The target is a putative glutaredoxin-like GlrX family protein from Actinomycetes.

Target sequence: MPNSAQPDVLVYTTAWCPYCWRLKRQLRGAGVVFTEIDVESDTAAAAYVLSVADGNRTVPTVRIGERVLVAPDFQQVLVALSEATGHAV

Starting minibinder sequence: PNITEEKLVRMLSTFLEIVEDDIDAADDALEFAEETKKENPDYKELIEAFEKAVKAIMKKKKD

Predicted complex (target, then binder):
């Protein structure tokens, strides 16, 4: 029954990022549960983003289970969630 | 969160560019402005100027 639960969704952000602010609002509006990680205050998170974004601290970066999306728009996140769960919720 | 005026101006300018490109962002921009005024009352006039700019874009798109 692993597919009956939502995968972990991590959103890597900074505090003063309009694209991050908008994506978070869109995800909340769709009822998506996610964890926000501030890469300016979390050095391990910053190192992770650098490793997946070709040496850049690119935000927003979204991790869904084992999949990572660098600078996705809302539609791309929804598609990735659908693929991870097998069904849209 | 603490913001400097310089960072706020840059963030507001970027938000305006997003709204110009995608009018669906306008409601997000106005909500951001309302929350930011509550947390940063010293910047009220700057943020209200931003709100007027967003609303002007919304009015232009209605035509």

All structures and binding outcomes here are computed predictions, and none has been measured.

What happens when the binder has methionine in place of Thr14, glutamate in place of Asp28 and valine in place of Glu31? It is predicted to bind worse, so the starting design remains the baseline. There, binder Thr14 rests against target Pro18, while binder Asp28 forms salt bridges with target Arg22 and Arg25, and binder Glu31 pairs with that same Arg25. The variant cannot be placed reliably on the target. Losing an acid beside the arginines may matter, but the three mutations cannot be judged separately.

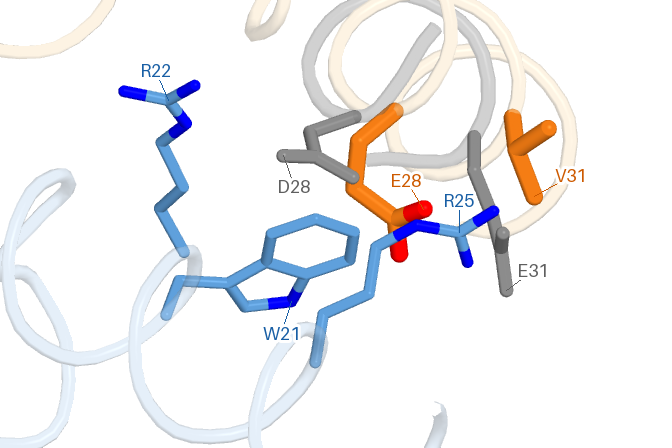
Glutamate in place of Asp28 and valine in place of Glu31, overlaid on the baseline pose by target Trp21, Arg22 and Arg25, with old side chains gray, new ones orange and target residues blue. Throughout, dashed lines are the polar contacts of just the one model drawn; the text counts only contacts that most of the models share.

What about glutamine in place of binder Lys7 and alanine in place of Lys60? The pair is predicted to be harmless but brings no gain, and the baseline stays. These positions, in the first and third helices, make no lasting contact with the target before or after.

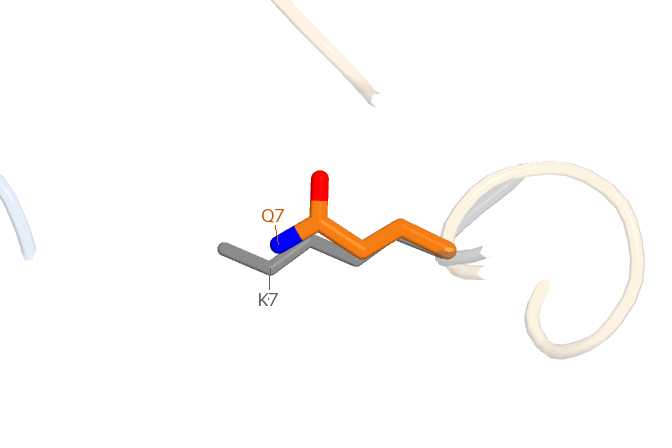
Glutamine in place of Lys7, with the old binder overlaid on the new pose and no target residue near enough to draw.

How does the binder fare with tryptophan in place of Asp28? It is a poorer predicted binder, and the mutation is dropped. The aspartate, in the second helix, lies against target Trp21 and bridges target Arg22 and Arg25. With tryptophan, the modelled complex becomes uncertain, plausibly because a bulky, neutral ring cannot replace those charge pairs.

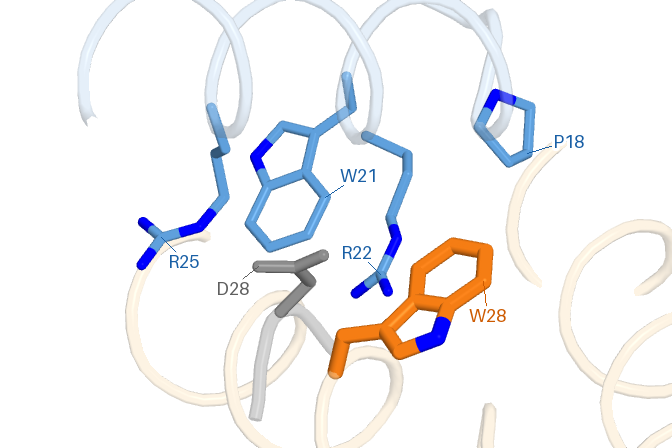
Tryptophan in place of Asp28, with target Pro18, Trp21, Arg22 and Arg25.

What follows from leucine in place of binder Pro1, tyrosine in place of Asp28 and tryptophan in place of Glu35? The predicted effect is negative, and none is kept. In the baseline, binder Pro1 sits against target Trp16, and binder Glu35 grazes target Trp21. The variant has no dependable bound arrangement to inspect. Losing the aspartate's salt bridges is again a reasonable suspect, though the other mutations may contribute.

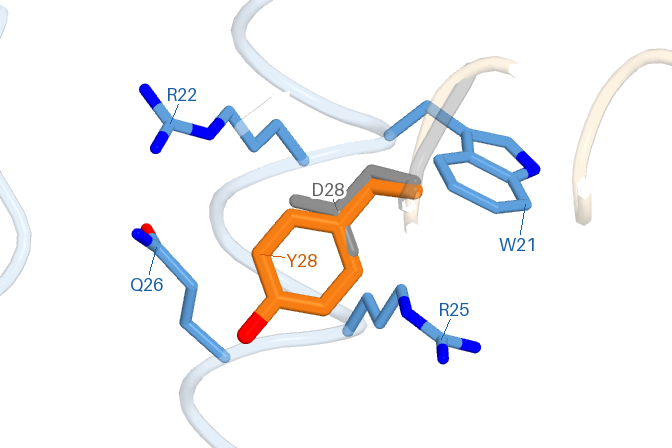
Tyrosine in place of Asp28, overlaid on the baseline pose by target Trp21, Arg22, Arg25 and Gln26.

What if the binder takes tryptophan in place of Phe15, aspartate in place of Glu31 and histidine in place of Phe32? This variant is a better predicted binder and becomes the baseline. Each new side chain keeps its predecessor's partners. From the first helix, binder Trp15 meets target Pro18 and Trp21. From the second, binder Asp31 and His32 both touch target Trp21, and the aspartate preserves the salt bridge to target Arg25. Binder Thr14 also gains contact with target Tyr19. A broader ring and a shorter acid may fit this surface more closely, but no single mutation can take the credit.

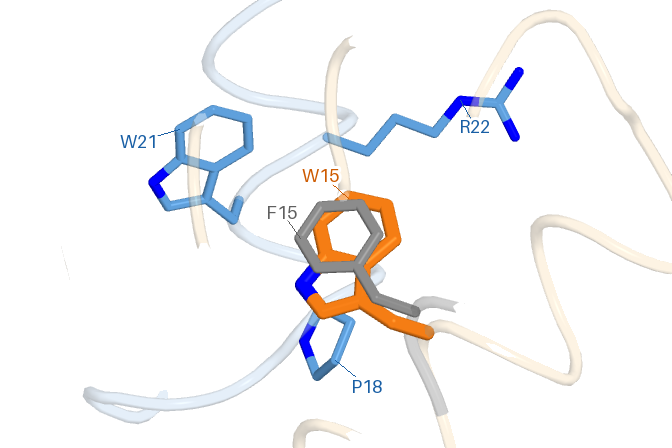
Tryptophan in place of Phe15, with target Pro18, Trp21 and Arg22.

What does tyrosine in place of binder Arg10 do? Predicted binding is about the same, so the arginine stays. It has no settled partner on the target, whereas the tyrosine reaches from the first helix to target Trp16, which binder Lys7 and His32 now touch too. Extra contacts need not mean a better prediction.

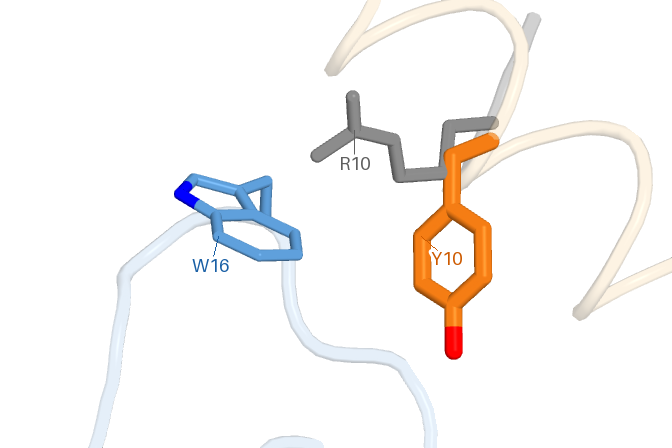
Tyrosine in place of Arg10, with target Trp16.

And glutamine in place of binder Lys7, together with arginine in place of Leu46? The pair is predicted to be helpful, and both join the baseline. Binder Lys7 only brushes target Trp16 and Glu40, while the glutamine settles against that tryptophan. Binder position 46, in the third helix, has no regular target contact with either side chain. The glutamine's packing is a tempting explanation, but the same mutation brings no gain in its earlier pairing, so the cause remains open.

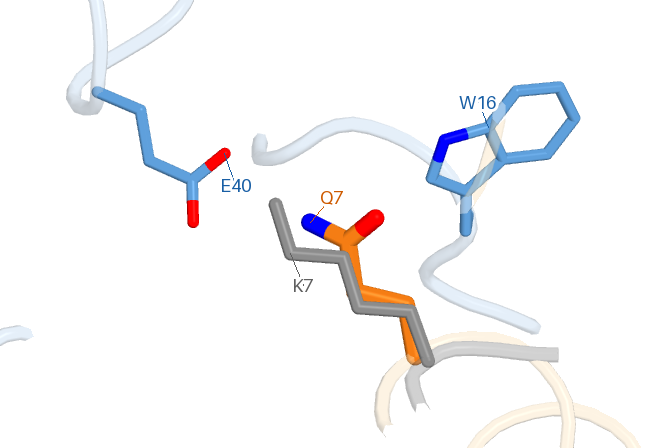
Glutamine in place of Lys7, with target Trp16 and Glu40.

What comes of tyrosine in place of binder Ala25? The mutation is predicted to be harmful and is left behind. Both side chains lie against target Arg22 from the second helix, but with tyrosine the salt bridge between binder Asp22 and that arginine disappears. Binder Met11 also loses target Pro18, and binder Thr14 loses target Tyr19. The ring may crowd a snug spot, at a cost that outweighs a new hydrogen bond from binder Gln7 to target Glu40 and new contact between binder Arg10 and target Trp16.

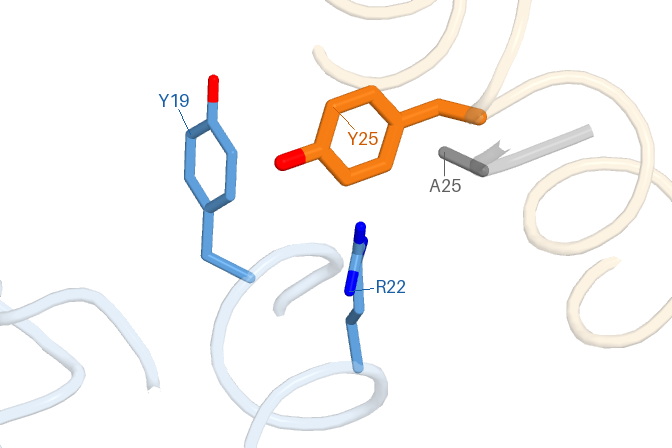
Tyrosine in place of Ala25, with target Tyr19 and Arg22.

How about serine in place of Pro1, at the binder's very beginning? The variant is predicted to bind better, and the serine is carried forward. In this setting, proline and serine alike only skim target Trp16, so the contacts do not explain the gain.

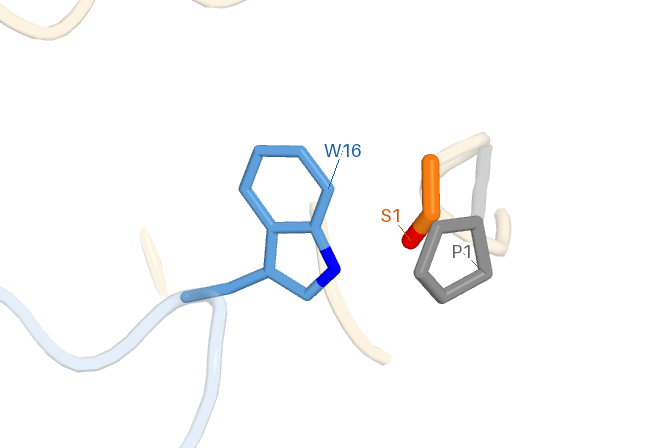
Serine in place of Pro1, with target Trp16.

What does serine in place of Thr4, in the same binder loop, bring? The predicted effect is neutral, and the baseline keeps its threonine. The mutation removes a methyl group at a position where neither residue consistently meets the target.

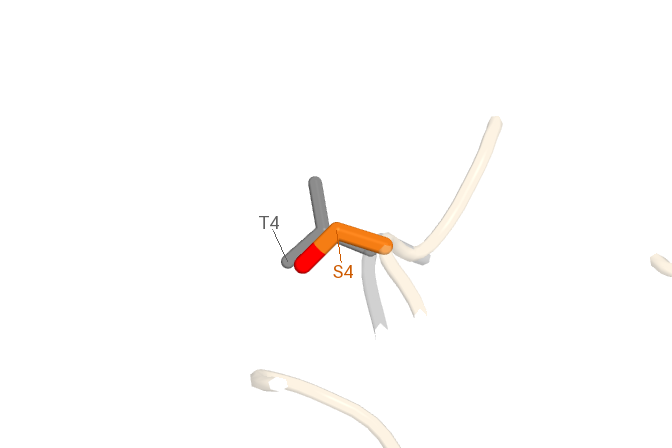
Serine in place of Thr4, with no target residue near enough to draw.

What happens with tyrosine in place of binder Arg10 and valine in place of Glu35? The predicted effect is positive, making this the new baseline. Unlike the arginine, the tyrosine lies against target Trp16. The valine keeps the glutamate's packing against target Trp21 but gives up its hydrogen bond, and binder Asp31 now forms one with that ring. Binder Gln7 gains a hydrogen bond to target Glu40, binder Asp28 shifts its packing from target Trp21 to Arg25, and binder Met11 loses target Pro18. Since the tyrosine alone makes little difference on an earlier baseline, the valine or the combination may be responsible.

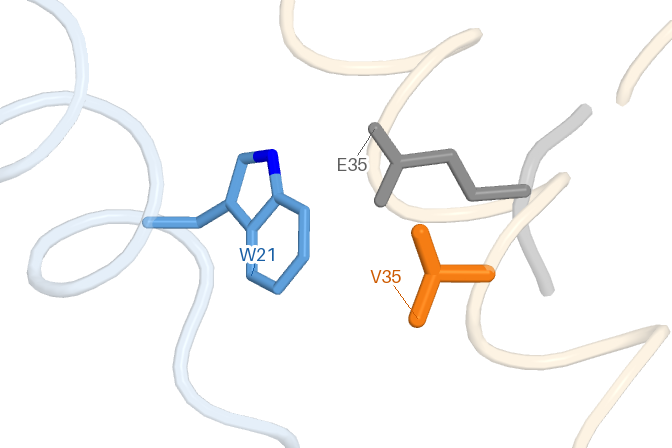
Valine in place of Glu35, with target Trp21.

Where does aspartate in place of binder Glu48 lead? The variant is predicted to bind about equally well and is not adopted. Neither acid engages the target steadily from the third helix. Binder Met11 regains target Pro18, with no evident benefit.

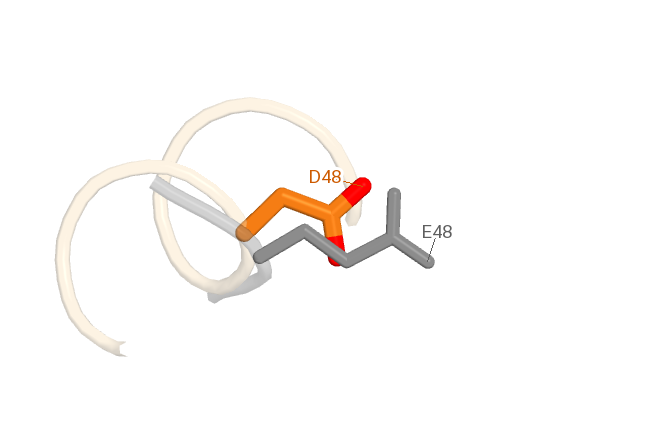
Aspartate in place of Glu48, with no target residue near enough to draw.

What if the binder carries tryptophan in place of Met11 and glutamine in place of Asp31? It is a far poorer predicted binder, and the baseline stands. The tryptophan keeps the methionine's contact with target Trp16 and adds target Pro18. The glutamine, however, holds none of the aspartate's contacts, including the hydrogen bond to target Trp21 and the salt bridge to target Arg25. The binder shifts: its Ile18 meets target Pro18 and Trp21 and its Asp22 pairs with target Arg25, while its Ile3 and Gln7 leave target Trp16 and the bond to target Glu40 breaks. Added bulk, lost charge or both could drive this movement.

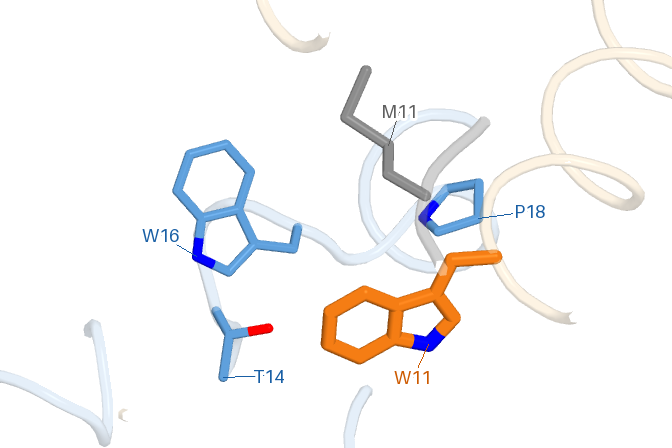
Tryptophan in place of Met11, with target Thr14, Trp16 and Pro18.

How do tryptophan in place of binder Met11, tryptophan in place of Asp31 and phenylalanine in place of His32 work out? Their predicted effect is strongly negative, and all are discarded. Binder Trp11 spreads over target Trp16, Cys17 and Pro18, and binder Leu8, Trp15 and Ile18 gain contacts. Yet binder Gln7 and Tyr10 lose target Trp16, and the glutamine's bond to target Glu40 goes too. Binder positions 31 and 32 keep their packing but forfeit the salt bridge to target Arg25 and the hydrogen bonds to target Trp21 and the backbone of target Ala15. Aromatic surface seems a poor substitute for these polar links.

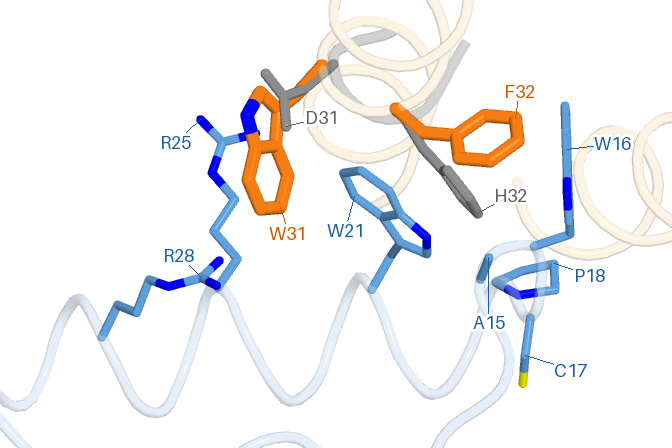
Phenylalanine in place of His32 and tryptophan in place of Asp31, with target Ala15, Trp16, Cys17, Pro18, Trp21, Arg25 and Arg28.

What about alanine in place of binder Met58? Predicted binding is essentially unchanged, and the methionine stays. This third-helix position has no persistent contact with the target in either form.

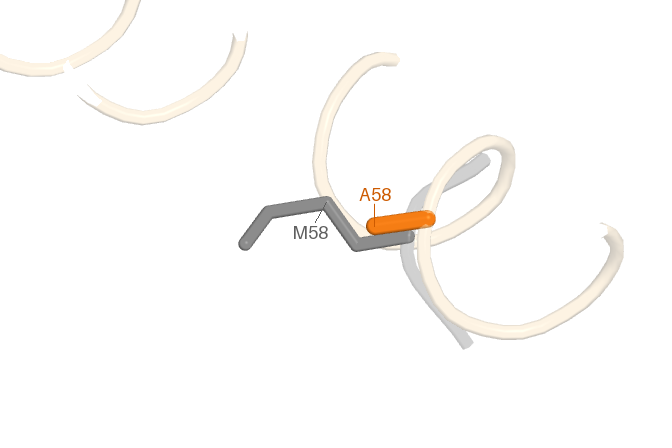
Alanine in place of Met58, with no target residue near enough to draw.

What results from tryptophan in place of binder Tyr10 and leucine in place of Asp31? The variant is predicted to bind worse and is set aside. The tryptophan retains target Trp16 and also reaches target Pro18. The leucine still touches target Trp21 and Arg25 but can form neither the hydrogen bond nor the salt bridge. That loss is the likelier cause, since every variant lacking an acid at binder position 31 is a poorer predicted binder, though each carries other mutations too.

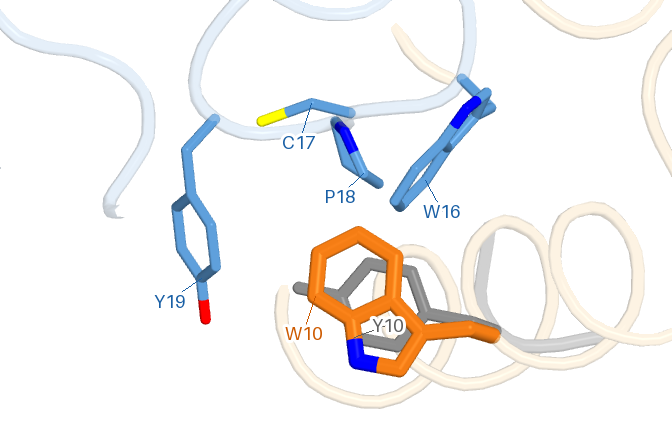
Tryptophan in place of Tyr10, with target Trp16, Cys17, Pro18 and Tyr19.

The best design overall carries Ser1, Gln7, Tyr10, Trp15, Asp31, His32, Val35 and Arg46. It is predicted to bind far better than the starting design, and its interface is modelled with confidence.

Final sequence: SNITEEQLVYMLSTWLEIVEDDIDAADDALDHAEVTKKENPDYKERIEAFEKAVKAIMKKKKD

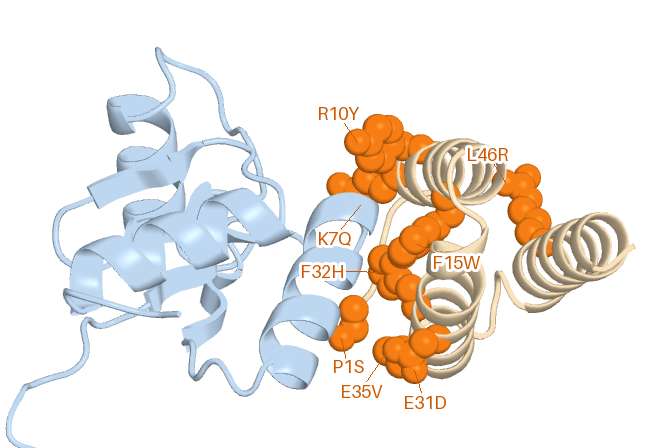
The whole final complex, with the target pale blue, the binder pale orange and side chains that differ from the start as orange spheres.

So what does this target want from a binder? The predictions favor acids facing target Arg22 and Arg25, here aspartates at binder positions 22, 28 and 31, with a small residue such as alanine at position 25. They also favor covering the target's exposed rings. Binder Ile3, Gln7, Tyr10 and Met11 gather around target Trp16, binder Thr14, Trp15 and Ile18 cover target Pro18 and Tyr19, and binder Trp15, His32 and Val35 flank target Trp21. Polar side chains add hydrogen bonds, from binder Gln7 to target Glu40, binder Asp31 to target Trp21, and binder His32 to the backbone of target Ala15. Most of the retained mutations arrive in groups, so their individual worth is uncertain.

The predictions argue against a large ring at binder position 25 or 28 and, on the evidence of combined mutations, against tryptophan at 11 or an uncharged residue at 31. They favor packing around the target's tryptophans that leaves the salt bridges to its arginines intact.